The target was a MarR family transcriptional regulator from Eubacteriales, or possibly one domain of it. The site was a helical surface where hydrophobic side chains lay among glutamates and lysines, and the binder was a 114-residue nanobody.

Target sequence: MKNIGKMIHVIDVKLKRKIDRLADEYNLTLIQFIAMEHIFIASKKGDVFQRDLEAALDVRRSTISNVLGILENKGYIRRESVVCDARLKKLVLTSAGESTFIEFEQRLAQDEAQDFQVFTDDEMETLLRLLKRLSETIK

Starting nanobody: QVQLQESGGGLVQAGGSLRLSCAASGSKLGRGVMGWYRQAPGKQREFVAISLSFRDYTAGSVKGRFTISRDNAKNTVYLQMNSLEPEDTAVYYCNVYSEDDDYWGQGTQVTVSA

A model of the two together, with the target as the first chain:
Amino acid sequence: MKNIGKMIHVIDVKLKRKIDRLADEYNLTLIQFIAMEHIFIASKKGDVFQRDLEAALDVRRSTISNVLGILENKGYIRRESVVCDARLKKLVLTSAGESTFIEFEQRLAQDEAQDFQVFTDDEMETLLRLLKRLSETIK
Amino acid sequence: QVQLQESGGGLVQAGGSLRLSCAASGSKLGRGVMGWYRQAPGKQREFVAISLSFRDYTAGSVKGRFTISRDNAKNTVYLQMNSLEPEDTAVYYCNVYSEDDDYWGQGTQVTVSA
Repeated sequence: MKNIGKMIHVIDVKLKRKIDRLADEYNLTLIQFIAMEHIFIASKKGDVFQRDLEAALDVRRSTISNVLGILENKGYIRRESVVCDARLKKLVLTSAGESTFIEFEQRLAQDEAQDFQVFTDDEMETLLRLLKRLSETIK
Repeated sequence: QVQLQESGGGLVQAGGSLRLSCAASGSKLGRGVMGWYRQAPGKQREFVAISLSFRDYTAGSVKGRFTISRDNAKNTVYLQMNSLEPEDTAVYYCNVYSEDDDYWGQGTQVTVSA
């Protein structure tokens, strides 16, 4: 009973802070990178619009408008007219935006691998199995 | 330079399951951005799933049925396909994104019979 839930919370906070510090190296905030992530992923499925990000990020329209404005000013996204309706402006990552997002993801993966080097392969397998069981039990 | 080797495709009855594997060699890309696409005859290649550092995404048409996962030690990405339907019949391609280029496997055929 004692400390397991608290330890999970402490670890989550530490991981989020590391991600924030990494984002700061690019002069971007975490929410700005998450917006780029959603544009990158959603573009694989079709055209992406601002309302899609409002829904996906569960934030106020003014917040997402500000995030998108900053990304556009930095040259990481652009708005393009949709062929079937010129009034609609889809969001796309620029080449600079995509390269920056991919690099950020690669550095996150490297940082995670370093954090878990404290475990043997057997310990890691066991940890993942136990966390999966816990996750499936908690509603 | 990255080499991708897909395996695990085949013929399965509707409702069945398959697990696709894609091993990457020659790079650290198993710790990056990896995914799966598919192409049915006469159709455009479509997104199936992608794995990022902290989140995985799947296409709406396969959500709840397909699960992407990976083993970074082996530089391998997996696609677990459950509750397969004839509409899932396609060549499945592994994809790895790099800052320099996108890398693709040869593809593995999945055929789902009614």

Residues are numbered sequentially along each chain, not by an antibody scheme. All structures and binding outcomes here were computed, and none was measured.

## Variant 1

With the CDR1 mutations L29I and V33I, predicted binding was essentially unchanged. Position 29 made no lasting contact as either residue. Val33 had rested against the target's Ile102 and Glu105, and the larger Ile33 also reached Phe40, to no evident benefit. The starting design remained the running best.

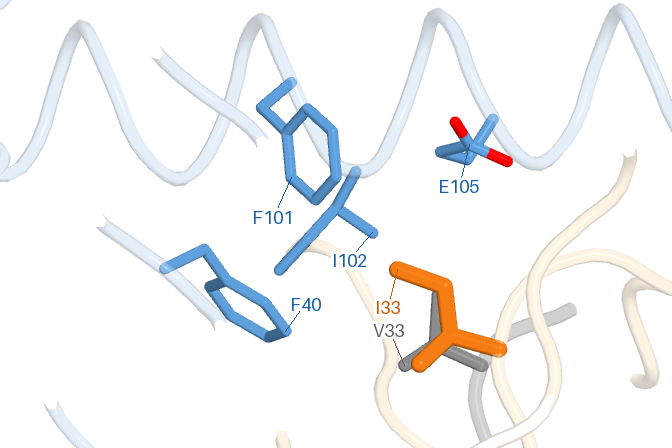
V33I beside target Phe40, Phe101, Ile102 and Glu105, with the old side chain gray, the new one orange and target residues blue. Each close-up shows one of several predicted models, with close polar atoms joined by dashes; the description keeps to bonds found in a majority of the models.

## Variant 2

L29R with S53G ranked far worse and was dropped. No reliable binding geometry emerged. Ser53, in CDR2, had hydrogen-bonded to the target's Glu105 and the backbone of Ala109 while touching Leu108. Glycine lacks the hydroxyl and loosens the loop, a plausible cause, although the charge added at position 29 may also have mattered.

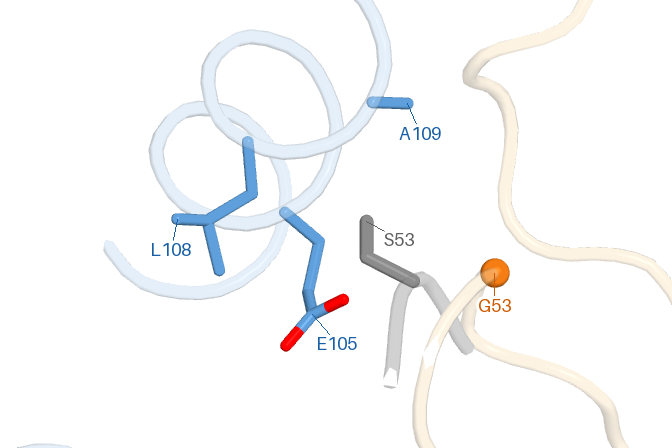
S53G laid onto the earlier pose, with target Glu105, Leu108 and Ala109.

## Variant 3

S53R alone was predicted to diminish binding sharply, and the complex could not be modelled with confidence. Arginine might seem a natural partner for the target's Glu105, but serine had sat close against the helix backbone, where a long side chain probably had no room. The mutation was not kept.

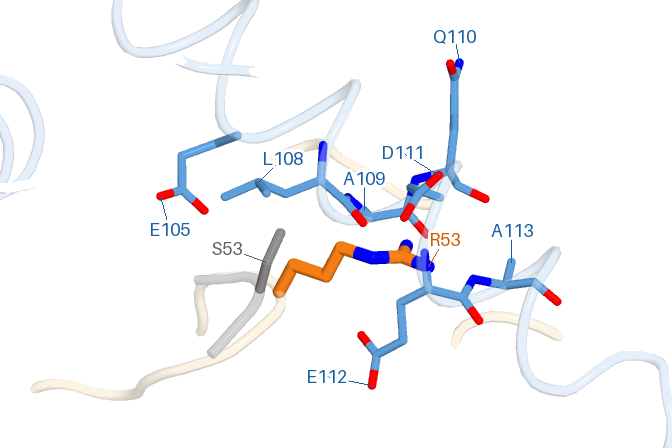
S53R laid onto the earlier pose, with target Glu105, Leu108, Ala109 and Glu112.

## Variant 4

The variant carrying G32A and E99V was predicted to bind more tightly and became the running best. In CDR1, Gly32 had only grazed the target's Gln106 and Ala109, whereas Ala32 settled against Glu105 and Gln106. In CDR3, Glu99 had lain beside the target's Glu103, putting like charges together. Val99 kept that contact without the charge, and its backbone hydrogen-bonded to the target's Ser99. Better packing, relief of repulsion or both could explain the gain.

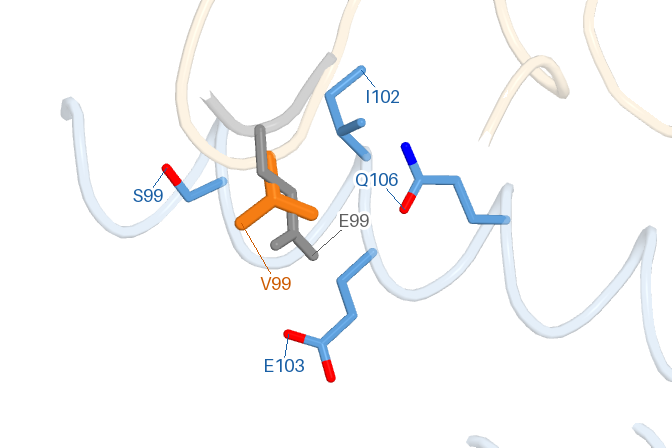
E99V near target Ser99, Ile102, Glu103 and Gln106.

## Variant 5

Combining L52F with S53R gave a design expected to be a much weaker binder, and it was discarded. Its placement on the target was uncertain. Leu52 had nestled among the target's Glu37, Ile41 and Phe101, and a ring might have crowded them. However, S53R had been similarly damaging alone, so little could be learned about Phe52.

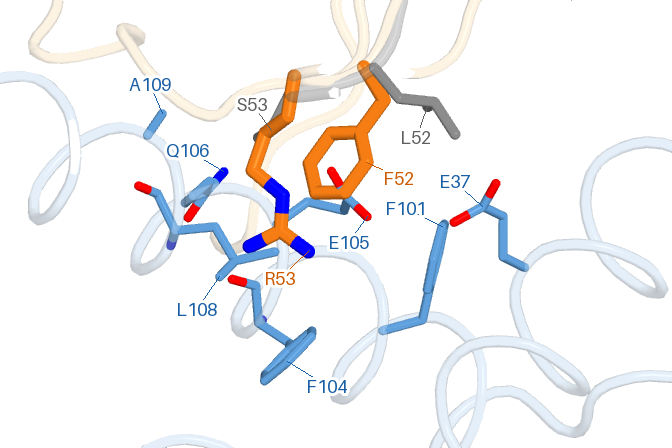
S53R and L52F laid onto the earlier pose, with target Glu37, Phe101, Glu105 and Leu108.

## Variant 6

Y97Q, in CDR3, ranked level with the running best and was not adopted. Tyr97 had lain against the target's Phe40, Lys44 and Ile102 and hydrogen-bonded to Lys44. Glutamine preserved that bond and the Phe40 contact, while both it and the binder's Val33 lost touch with Ile102. The aromatic ring thus appeared dispensable.

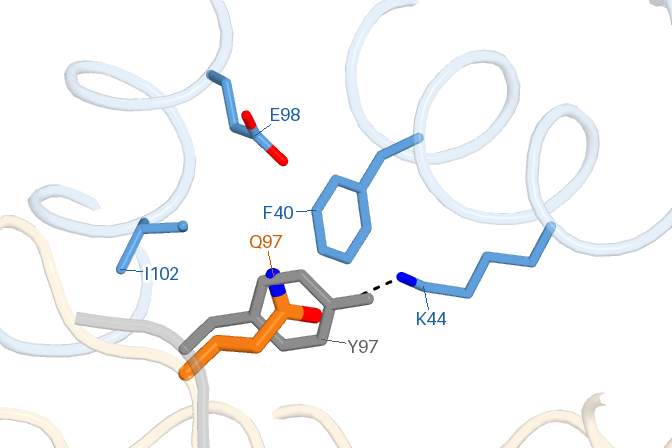
Y97Q with target Phe40, Lys44, Glu98 and Ile102.

## Variant 7

A32Q underperformed in silico, so alanine stayed. Ala32 had fitted against the target's Glu105 and Gln106, but glutamine only brushed Gln106. A methyl group presumably suited this spot better than a long polar side chain.

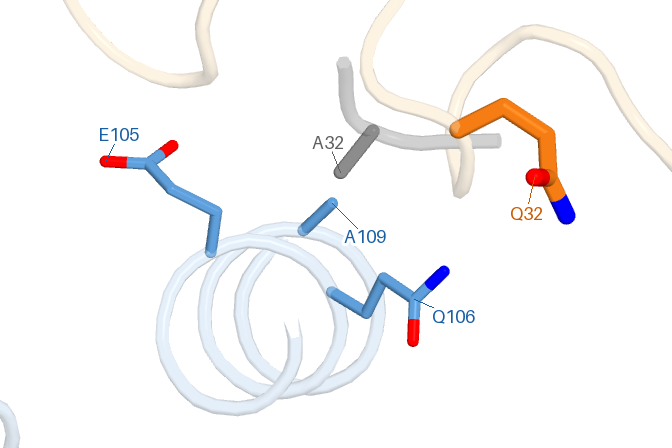
A32Q near target Glu105, Gln106 and Ala109.

## Variant 8

Together, the CDR2 mutations L52R and F54L ranked far worse, yielded no trustworthy pose and were set aside. Arg52 put a charge where leucine had touched the target's Ile41 and Phe101 as well as Glu37. Leu54 replaced a ring that had leaned on Ile19 and Leu108. Either could have disrupted hydrophobic packing.

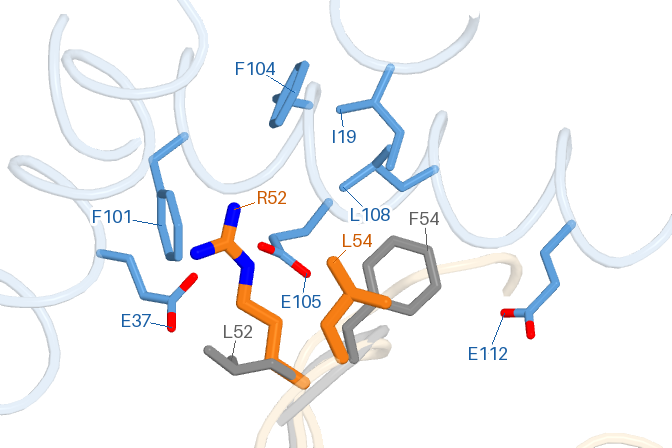
L52R and F54L laid onto the earlier pose, with target Ile19, Glu37, Phe101 and Leu108.

## Variant 9

G30A in CDR1 plus S98H in CDR3 was predicted to bind more weakly and was rejected. Gly30 had been in faint contact with the target's Gln106, and Ser98 with Ile102 and Gln106. Neither replacement held a contact, and the nanobody adopted a different pose. Extra bulk may have displaced it, though the contacts did not show which mutation was responsible.

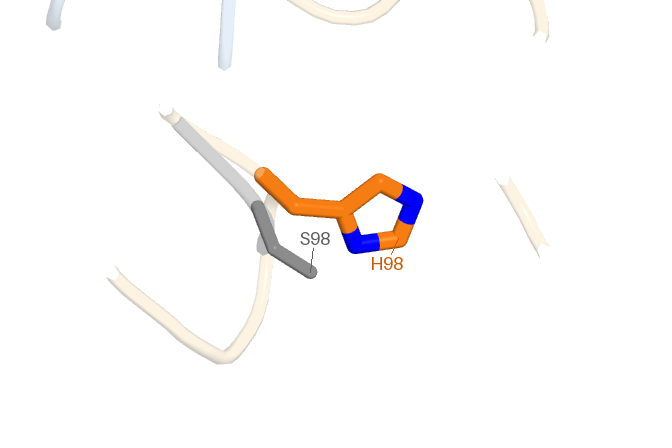
S98H with the old binder laid onto the new pose and no target residue near enough to draw.

## Variant 10

Pairing F54Y with R55G in CDR2 was predicted to diminish binding, leaving the running best in place. Tyr54 touched the target's Ile19 and Leu108 as phenylalanine had, and the binder's Leu52 gained contact with Glu105. Gly55, however, gave up arginine's packing and salt bridge with the target's Glu37, the likelier source of the decline.

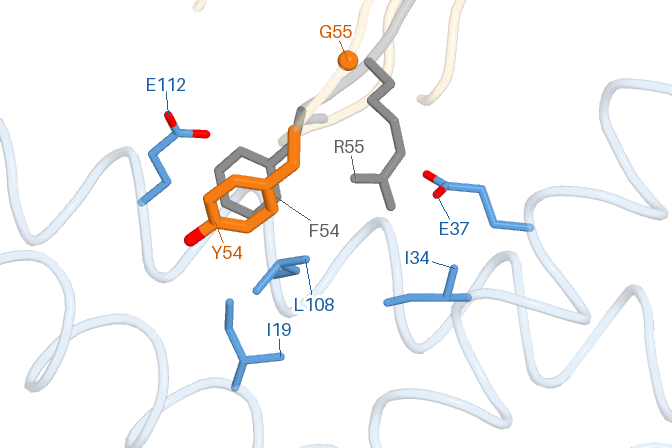
F54Y and R55G with target Ile19, Ile34, Glu37 and Leu108.

## Variant 11

With L52I and Y57S in CDR2, the design ranked worse and was not retained. Ile52 kept the target's Ile41 and Phe101 but traded Glu37 for Phe40 and Glu105. Tyr57 had hydrogen-bonded to Glu37 and covered both it and Ile41, whereas the short Ser57 bonded only to Lys45. Both mutations withdrew contacts from Glu37, which may explain the result.

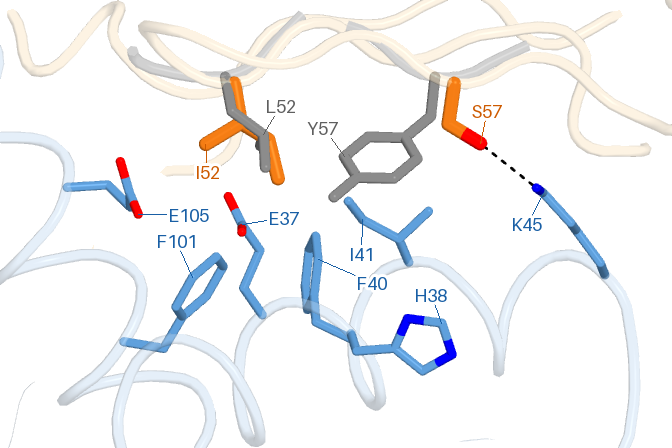
L52I and Y57S among target Glu37, Phe40, Ile41, Lys45 and Phe101.

## Variant 12

F54Y on its own outperformed the running best in silico and replaced it. The ring still met the target's Ile19 and Leu108, so the contacts did not explain the gain. The result did point to the loss of Arg55 as the liability in variant 10.

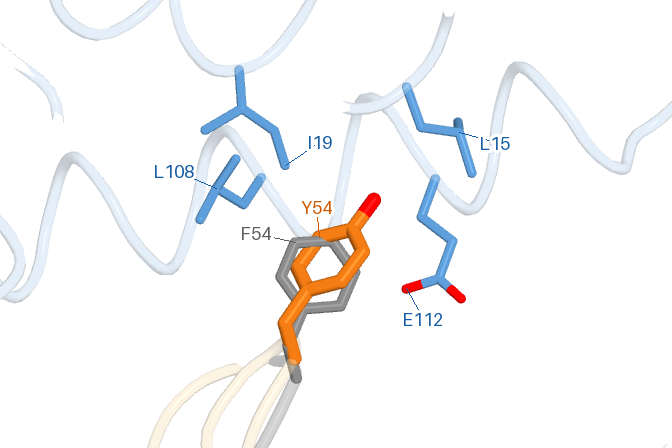
F54Y with target Leu15, Ile19, Leu108 and Glu112.

## Variant 13

S53T was predicted to boost binding and was carried forward as the running best. Threonine preserved serine's hydrogen bonding to the side chain and backbone of the target's Glu105, and extended its packing from Leu108 to Ala109. Elsewhere, the backbone of the binder's Leu29 bonded to Gln106, and Leu52 touched Glu105. The added methyl probably filled a small gap while leaving the hydroxyl in place.

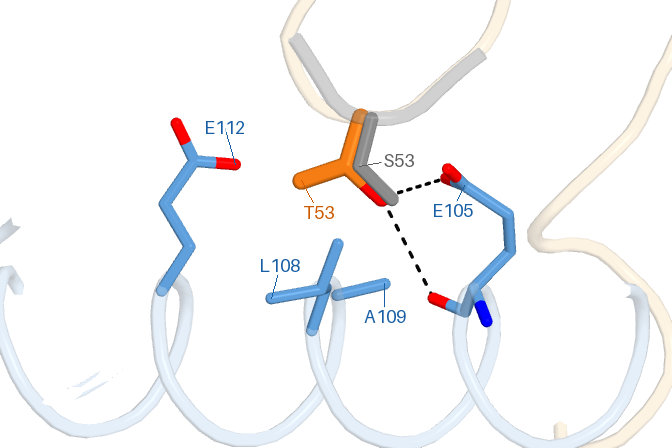
S53T against target Glu105, Leu108, Ala109 and Glu112.

## Variant 14

Y54R left predicted binding about where it was, and tyrosine was retained. Arginine kept contact with the target's Ile19 but not Leu108. The binder's Ile50 gained Phe40, while Leu52 lost Glu105. Arginine's long aliphatic stem may have partly stood in for the ring.

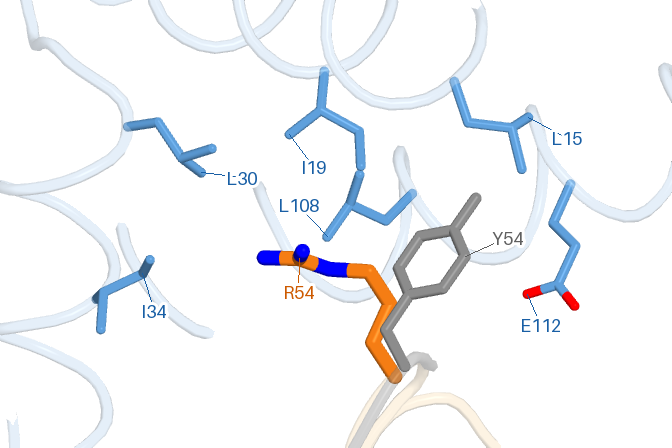
Y54R near target Leu15, Ile19, Ile34, Leu108 and Glu112.

## Variant 15

R31T, in CDR1, ranked neither better nor worse and was not taken up. Neither residue engaged the target steadily. The backbone bond from the binder's Leu29 to the target's Gln106 disappeared, suggesting that it contributed little.

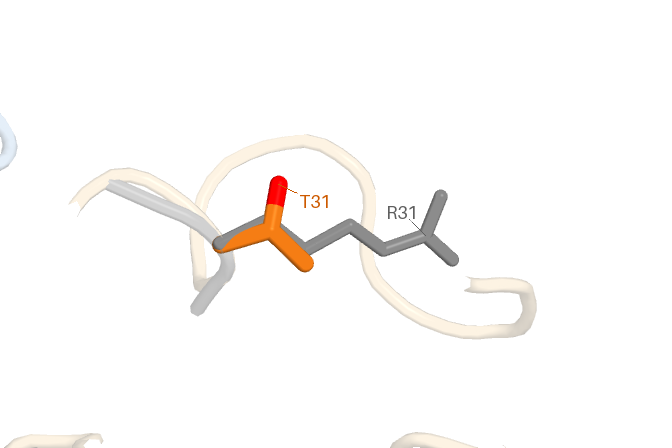
R31T, with no target residue near enough to draw.

## Variant 16

The combination of T53S and Y54L was expected to be a far weaker binder and was dropped. Ser53 still bonded to the target's Glu105 and exchanged packing against Ala109 for a bond to its backbone. Leu54 still touched Ile19 and Leu108. The binder's Leu52 gained Ile41, and Leu29 lost its bond to Gln106. These modest shifts did not explain so large a fall. Reverting Thr53 undid an earlier gain, but serine had been workable in variant 12, suggesting that Leu54 added to the damage.

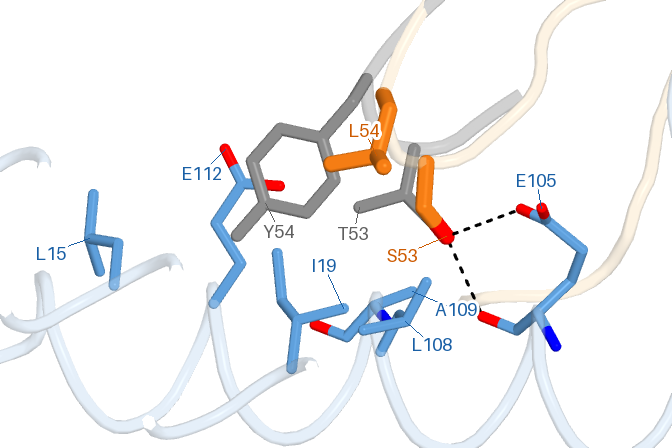
T53S and Y54L with target Ile19, Glu105, Leu108 and Ala109.

## The final design

The overall best was variant 13, carrying G32A, S53T, F54Y and E99V. It ranked far better than the starting design, and its interface was modelled with confidence.

Final nanobody: QVQLQESGGGLVQAGGSLRLSCAASGSKLGRAVMGWYRQAPGKQREFVAISLTYRDYTAGSVKGRFTISRDNAKNTVYLQMNSLEPEDTAVYYCNVYSVDDDYWGQGTQVTVSA

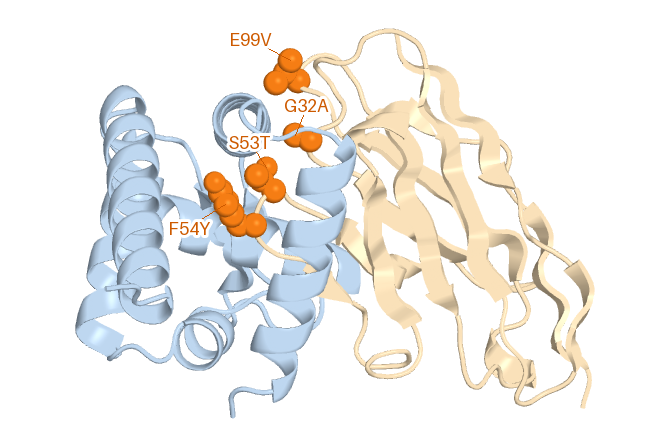
The final complex, with the target pale blue, the binder pale orange and the side chains changed from the start as orange spheres.

## What the target wants

The predictions favored an interface centered on CDR2. Binder position 53 needed a small hydroxyl-bearing residue against the target's Glu105, preferably threonine. At 54, tyrosine beside Ile19 and Leu108 did better than phenylalanine, and arginine was tolerated. Arg55 supplied a valuable salt bridge to Glu37. Leu52 near Phe101 and Tyr57 over Glu37 and Ile41 looked worth keeping, though neither was changed alone.

Outside CDR2, the models favored Ala32 against Glu105 and Gln106 together with an uncharged Val99 beside Glu103. Positions 31, 33 and 97 accepted the alternatives tried. Framework Phe47 lay against the target's Lys44 and Lys45, and the binder's Asp102 remained near the like-charged Glu98, but neither was varied.

The clearest things to avoid, by prediction, were arginine at 53, glutamine at 32 and glycine at 55, with leucine at 54 also suspect. Gly53, Arg52 and added bulk at 30 and 98 appeared only in poorly ranked pairs, so the case against each was less certain.